# A nanobody against a PaaI family thioesterase

A tryptophan lies on a strand of the target, a PaaI family thioesterase, offering a broad aromatic surface between two arginines. The binder facing it is a nanobody of 121 residues. Every structure and binding outcome described here comes from computation, and nothing has been measured.

Target sequence: MNNLFENDDYCFVCGKSNPIGLKARIWNREGKALIDIKIPREYQGYRGVIHGGILSTLLDEAMIYAASSISAKAVTAKIEVKFLKPVLCEREIVVMGEVVKKKKNWVIAEGRIQYKGEKEDLCKGQALIKIWEA

Starting nanobody: QVQLQESGGGVVGPGGSLRLACAFSGRTDDIDLMAWFRQTPGEERDFVAAINWAGTFTSYGDFVEGRFTITRDNAKNTVNLQMNFLKPEDTADYYCAAIRLFSGGREEYYWGQGTQVTVSS

Predicted structure:
């Protein structure tokens, strides 16, 4: 189990070495995480609109990074995503994650996506995340 | 490279308030977040608060307990820390930081010189 959850810089979202990765820049501390990113049209679903799977991936990453700021190891067990409004490619977006409840072996985290500088939620997420010490 | 100058430290009684300011100059186009940390002698720096460049994301250390507020003033190119209901435990050197983020999880911190806050018991 433990050796199966190691980072190797090939993560689809944050890994700098993945040639098709998003190369997200992520900050996390004290149960919160922030991603500033611009998604190019290569990742669109419908014309000009970011694919819902990519939005889900971004929310998952932010929530995992929030959990990882307060635990040694974290893995998503369940994710729920609400798509409130279309999110356009080529626009700067902010993806935020926050731990909202912690127990010994798990956390519940929430996530949000907004255009940079705007306060309207375009997507929301919730995750059940298993945590443990290394 | 970015340069940071803190101000506003001083001596205050328990329950008092202080407002710290951090002025940025130099290169700021790649700074992602601004933050405050504090340090007591012999200890590592403790996270106090952070705010992103746009001012839409904030985070606070657990010990803050709603007593401090971080804000950004774009016109003055400053980040401020309003500290209310100060306790003797808040006595420390307070440092402003600018944070540059890289893919792959690397963070680069640029620090000011610090400003002393003393809460007399």
């Amino acid at each position: 189990m433990n050796n199966l959850f190691e980072n190797d810089d090939y993560c689809f979202v944050c890994g700098k070495s993945n040639p098709i990765g998003l190369k997200a820049r992520i900050w996390n501390r004290e149960g919160k995480a922030l991603i500033d990113i611009k998604i190019p049209r290569e990742y669109q679903g419908y014309r000009g609109v970011i694919h819902g799977g990519i939005l889900s991936t971004l929310l998952d990453e932010a929530m995992i990074y929030a959990a990882s700021s307060i635990s040694a190891k974290a893995v998503t067990a369940k994710i729920e995503v609400k798509f409130l409004k279309p999110v356009l490619c080529e626009r700067e977006i902010v993806v935020m994650g926050e731990v909202v409840k912690k127990k010994k072996n798990w956390v519940i985290a929430e996530g949000r996506i907004q255009y940079k500088g705007e306060k309207e939620d375009l997507c929301k997420g919730q995750a059940l995340i298993k945590i443990w010490e290394a | 490279q970015v340069q940071l100058q803190e101000s506003g430290g001083g001596v205050v009684g328990p329950g008092g308030s202080l407002r710290l300011a951090c002025a940025f100059s130099g290169r700021t186009d790649d700074i992602d977040l601004m933050a405050w940390f504090r340090q007591t002698p012999g200890e590592e720096r403790d996270f106090v608060a952070a705010i992103n460049w746009a001012g839409t994301f904030t985070s606070y250390g657990d010990f803050v307990e709603g007593r401090f507020t971080i804000t950004r003033d774009n016109a003055k190119n400053t980040v401020n820390l309003q500290m209310n209901f100060l306790k003797p435990e808040d006595t420390a050197d307070y440092y402003c930081a600018a944070i540059r983020l890289f893919s792959g999880g690397r963070e680069e911190y640029y620090w000011g010189q610090g400003t002393q806050v003393t809460v007399s018991s």

Residues are numbered sequentially along each chain, not by an antibody scheme. The tryptophan is target W27, and the nanobody meets it with all three CDR loops and part of its framework. Each mutant is built on, and compared with, the best design so far, called the template.

## Mutant 1: N to W at position 52

This CDR2 mutation is predicted to weaken binding greatly. Binder N52 only grazes target L34, and with tryptophan in its place the complex cannot be modelled reliably. There may be too little room for so large a ring.

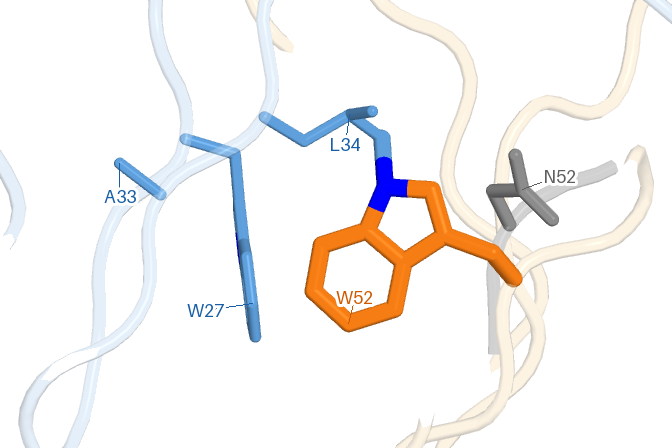
N to W at position 52 near target W27, A33 and L34, with the old side chain gray, the new one orange and target residues blue. In every panel, a dashed line is a polar contact in that particular model; the description keeps to bonds found in a majority of the models.

## Mutant 2: D to E at position 32, F to N at position 57

The double mutant ranks far lower. In the template, CDR1 residue D32 forms a salt bridge with target R25, while CDR2 residue F57 rests against target W27, K32, A33, L34 and M96. The mutant yields no dependable binding geometry. Removing a ring from a largely nonpolar patch is a plausible cause, but the two mutations are not separated.

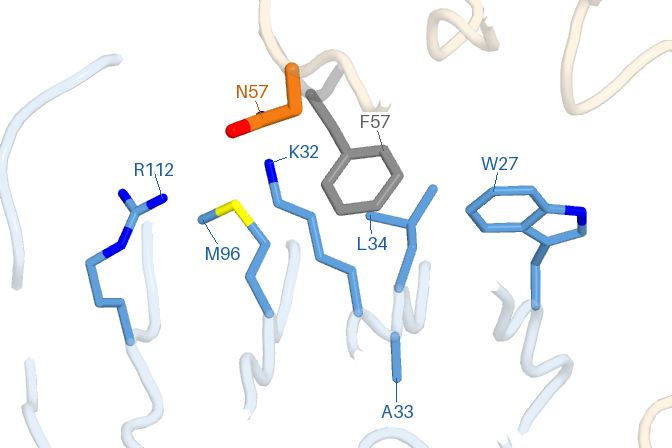
F to N at position 57, laid onto the earlier pose, with target W27, K32, A33, L34, M96 and R112.

## Mutant 3: F to Y at position 57

Tyrosine here is predicted to be very harmful. It adds only a hydroxyl to binder F57, yet the model no longer places the nanobody with confidence. The patch around target L34 and M96 probably offers that polar group neither space nor a partner.

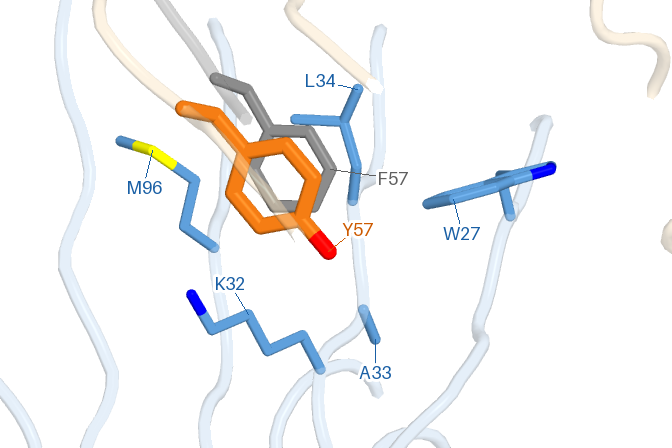
F to Y at position 57 with target W27, K32, A33, L34 and M96.

## Mutant 4: L to V at position 33

This CDR1 mutation is predicted to weaken binding. Binder L33 touches both W27 and L34 of the target, whereas the shorter valine reaches only W27. Leucine's extra length seems to let it cover both nonpolar side chains.

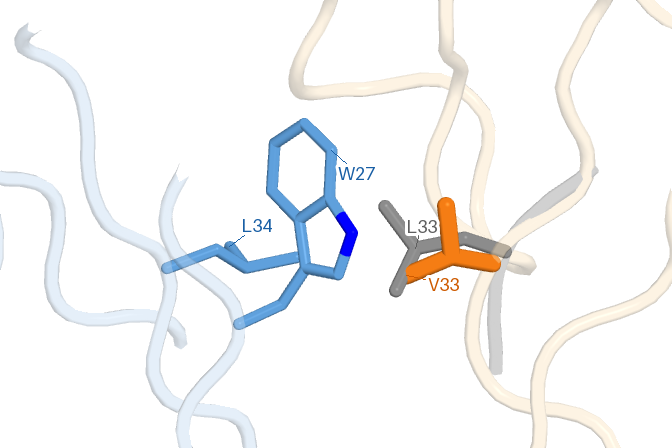
L to V at position 33 with target W27 and L34.

## Mutant 5: D to N at position 32

The mutant ranks higher and becomes the template. Binder D32 pairs with target R25 but also lies near the like charge of target D36. Neutral asparagine gives up the salt bridge and hydrogen-bonds to D36 instead, suggesting that the repulsion cost more than the bridge was worth.

CDR2 also adjusts. Binder A54 takes over from T56 against target G117, and T56 gains a backbone hydrogen bond to target R112 and a contact with K119.

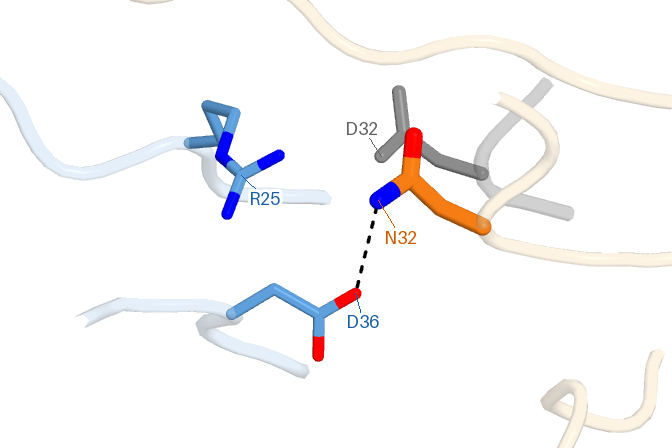
D to N at position 32 with target R25 and D36.

## Mutant 6: G to A at position 104, R to E at position 106

Together these CDR3 mutations are predicted to strengthen binding, and both are carried forward. In the template, G104 merely brushes target C14, K16 and A24. Alanine forms a backbone-to-backbone hydrogen bond with A24 and nestles against target I26 and Y65.

Binder R106 has no lasting partner, whereas E106 lies against target K16, whose positive charge should suit an acid. Binder S103 also moves from target K23 to K16. This mutant alone cannot divide the credit.

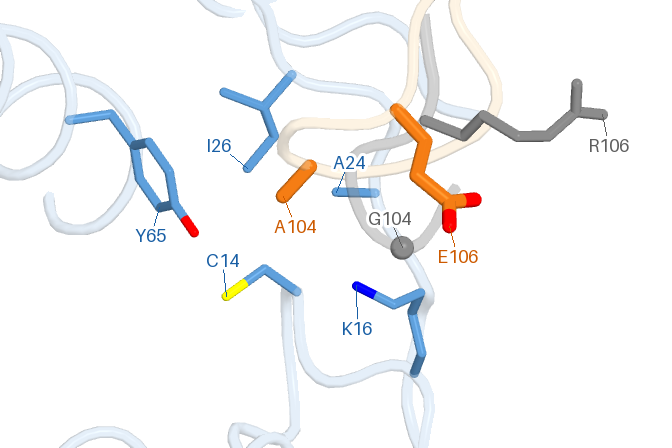
G to A at position 104 and R to E at position 106, with the old binder laid onto the new pose, near target C14, K16, A24, I26 and Y65.

## Mutant 7: L to E at position 101

Glutamate at this CDR3 position ranks far lower. Binder L101 lies against target R25 and W27, but E101 holds no persistent contact, even with the arginine nearby. Binder A104 loses its bond to target A24, and binder N32 switches from target D36 to K116. The leucine appears to be a nonpolar anchor that also steadies its neighbours.

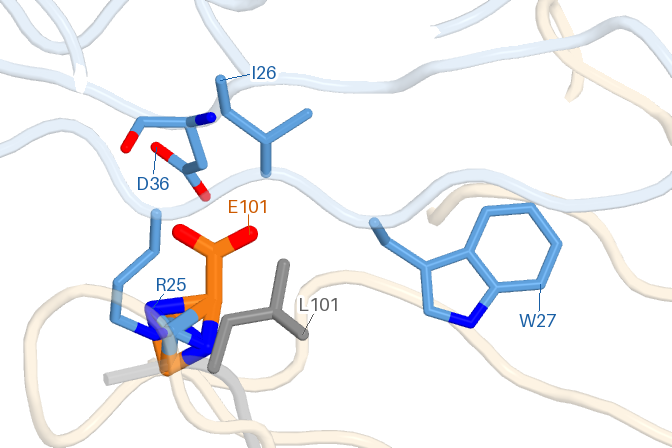
L to E at position 101 with target R25, I26, W27 and D36.

## Mutant 8: N to Y at position 32

A large loss of binding is predicted. Tyrosine trades the hydrogen bond from binder N32 to target D36 for one to target R25, and presses against R25, D36 and K116. The added contacts do not explain the result, though a bulky ring may fit poorly among these charged side chains.

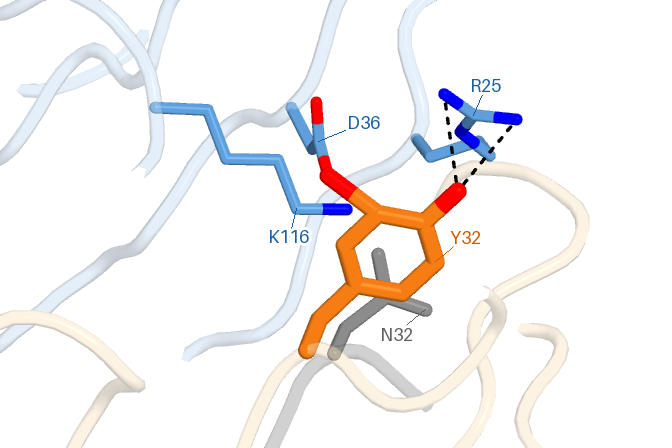
N to Y at position 32 with target R25, D36 and K116.

## Mutant 9: W to D at position 53

This CDR2 mutation is predicted to be helpful and joins the template. Binder W53 has no consistent contact with the target, while aspartate forms a salt bridge with K116 in a target loop. The new charge pair apparently outweighs a lost contact between framework F37 and target R29.

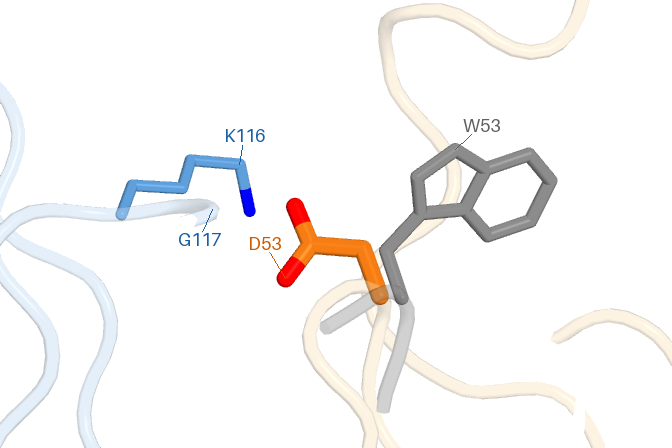
W to D at position 53 with target K116 and G117.

## Mutant 10: S to G at position 103, Y to T at position 109

These CDR3 mutations are predicted to be harmless but bring no gain, so the template stays. Binder S103 now makes a backbone-to-backbone hydrogen bond with target I26, which needs no side chain and survives in glycine. Binder Y109 only skims target W27 and R29, so threonine gives up little by losing touch. The bond from binder A104 to target A24 disappears without an evident net cost.

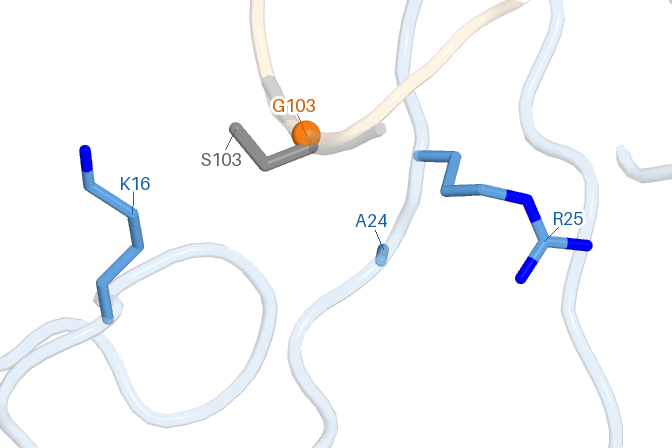
S to G at position 103 with target K16, A24 and R25.

## Mutant 11: F to E at position 102, A to G at position 104

This CDR3 pair ranks lower. Binder residue 102 hardly meets target R25 as either phenylalanine or glutamate. Glycine at 104 loses the bond to target A24 and the contacts with I26 and Y65, and binder S103 loses its bond to I26. Alanine's methyl group probably helps seat the loop, although the mutation at 102 may share the blame.

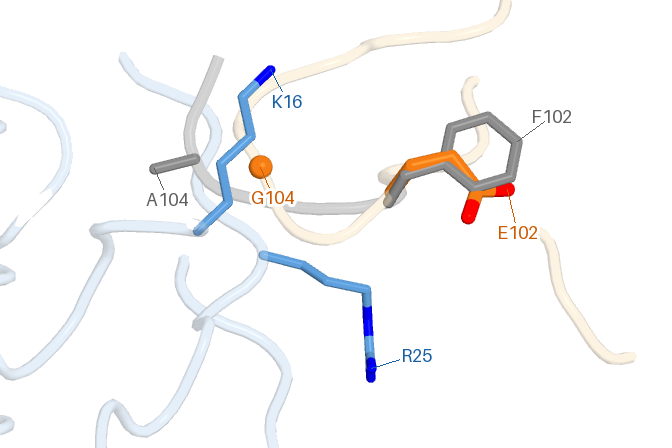
A to G at position 104 and F to E at position 102, with the old binder laid onto the new pose, near target K16 and R25.

## Mutant 12: S to L at position 103

Leucine is predicted to weaken binding. It leans on target K16 and K23, and the backbone bond from binder position 103 to target I26 is lost. New contacts from binder F37 and Y109 to target R29 do not compensate. A larger side chain may draw CDR3 away from the target strand.

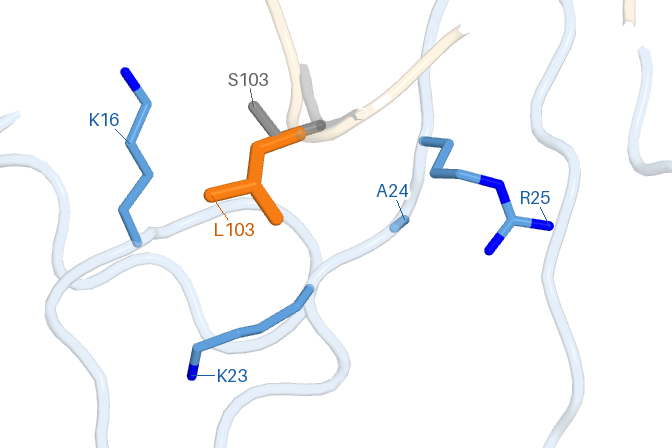
S to L at position 103 with target K16, K23, A24 and R25.

## Mutant 13: S to W at position 103

This mutant ranks below the template. Like leucine, tryptophan lies against target K16 and K23 and forfeits the backbone bond to I26. Two differently shaped side chains give the same pattern, suggesting that bulk here interferes with backbone pairing.

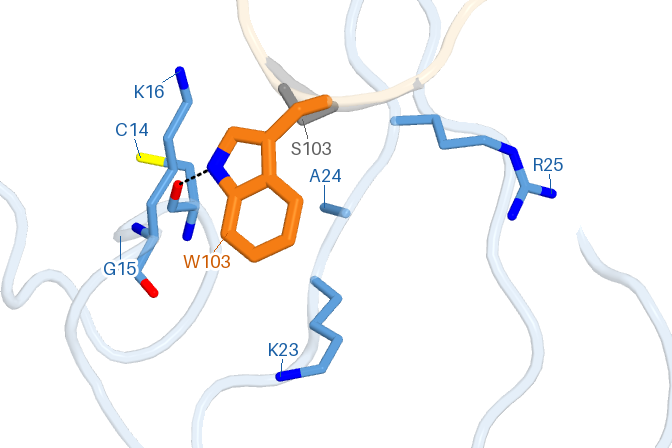
S to W at position 103 with target C14, G15, K16, K23, A24 and R25.

## Mutant 14: F to P at position 57, L to F at position 101

The combination is predicted to be severely harmful. Proline loses the contacts that binder F57 makes with the patch around target W27 and M96. Binder F101 adds target I26 and L34 to leucine's partners, R25 and W27, but the nanobody shifts. Binder N32 loses its bond to target D36, and framework D46 approaches the like charge of target E30. Either mutation could contribute.

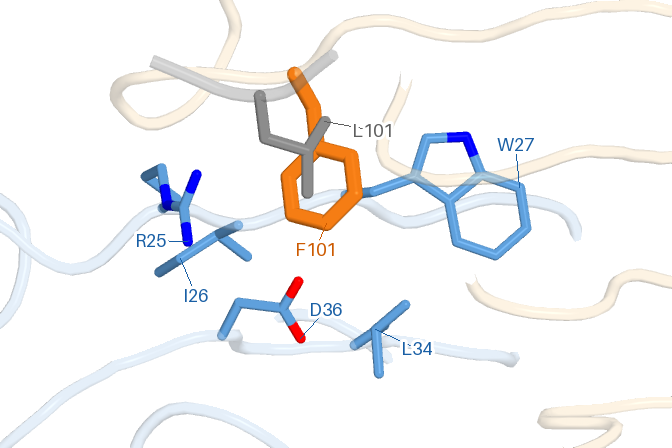
L to F at position 101 with target R25, I26, W27, L34 and D36.

## Mutant 15: L to F at position 33, D to Q at position 53

Binding is predicted to weaken with this pair. Binder F33 keeps leucine's contacts with target W27 and L34, while neutral Q53 loses the salt bridge and only brushes target K116 and G117. The missing charge pair is the more visible explanation, but a cost from the larger ring is not excluded.

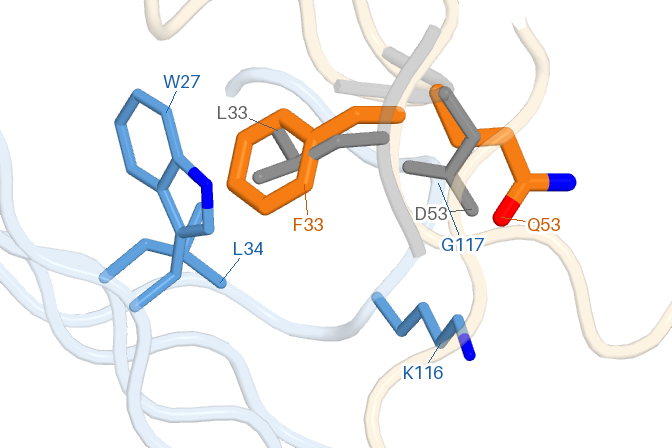
L to F at position 33 and D to Q at position 53 with target W27, L34, K116 and G117.

## Mutant 16: R to V at position 100, S to G at position 103

The mutant ranks lower. Neither arginine nor valine at binder position 100 engages the target. This time G103 loses the backbone bond to target I26, and binder A104 leaves I26 and Y65 for K16. Since glycine is tolerated in mutant 10, the mutation at 100 may alter the shape of CDR3, alone or together with the flexible glycine.

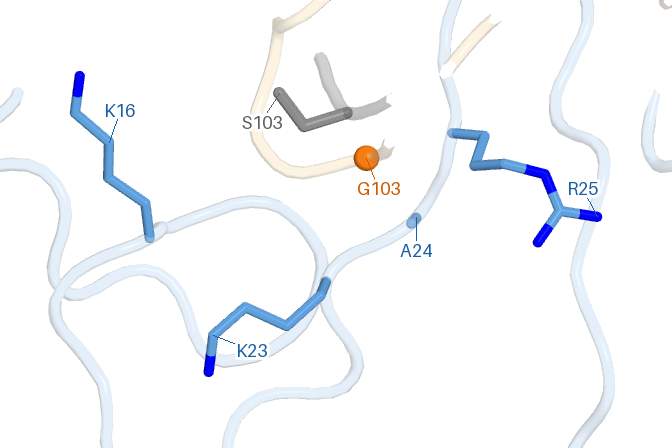
S to G at position 103 with target K16, K23, A24 and R25.

## Mutant 17: L to Y at position 101

This mutation is predicted to weaken binding sharply. Tyrosine keeps leucine's contacts with target R25 and W27, reaches I26 and L34, and hydrogen-bonds to D36. However, binder S103 and A104 lose their backbone bonds to target I26 and A24. The ring seems to gain its contacts by unseating the rest of the loop.

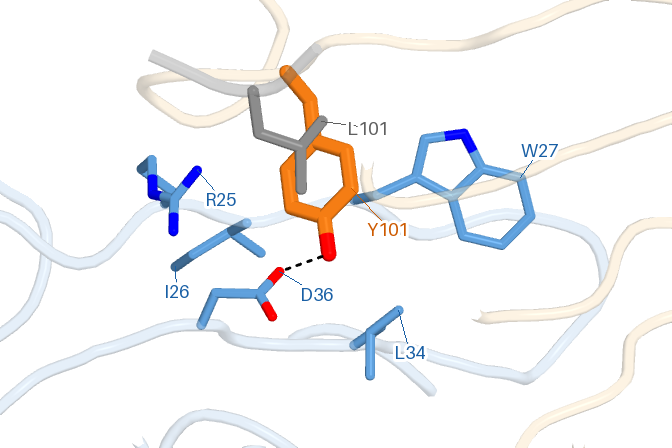
L to Y at position 101 with target R25, I26, W27, L34 and D36.

## The resulting design

Mutant 9 is the best design overall. It carries D to N at position 32, W to D at position 53, G to A at position 104 and R to E at position 106. It ranks far above the starting nanobody, and its interface is predicted with confidence.

Final nanobody: QVQLQESGGGVVGPGGSLRLACAFSGRTDDINLMAWFRQTPGEERDFVAAINDAGTFTSYGDFVEGRFTITRDNAKNTVNLQMNFLKPEDTADYYCAAIRLFSAGEEEYYWGQGTQVTVSS

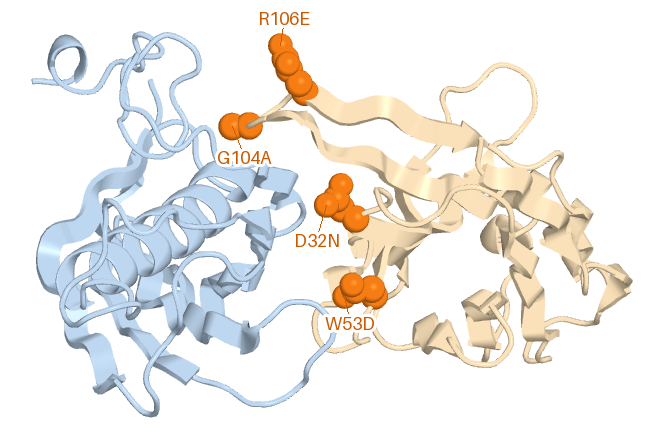
The whole final complex, with the target pale blue, the binder pale orange and side chains that differ from the start as orange spheres.

## What this target wants from a binder

The predictions favor a closely fitted nonpolar core around target W27: phenylalanine at binder position 57 and leucines at 33 and 101, supported by F47 and A50. Around that core they favor a small neutral amide at 32 for target D36 and an acid at 53 for target K116.

In CDR3, they favor a small residue at 103, whose backbone can pair with target I26, and alanine at 104 against target I26 and Y65. Glutamate at 106 suits target K16, though it is never tested alone.

The predictions argue against large side chains at binder positions 32, 52 and 103, a hydroxyl on the ring at 57, a shorter side chain at 33, and an acid or aromatic ring at 101. Extra contacts are a poor trade when they pull the CDR3 backbone away from the target.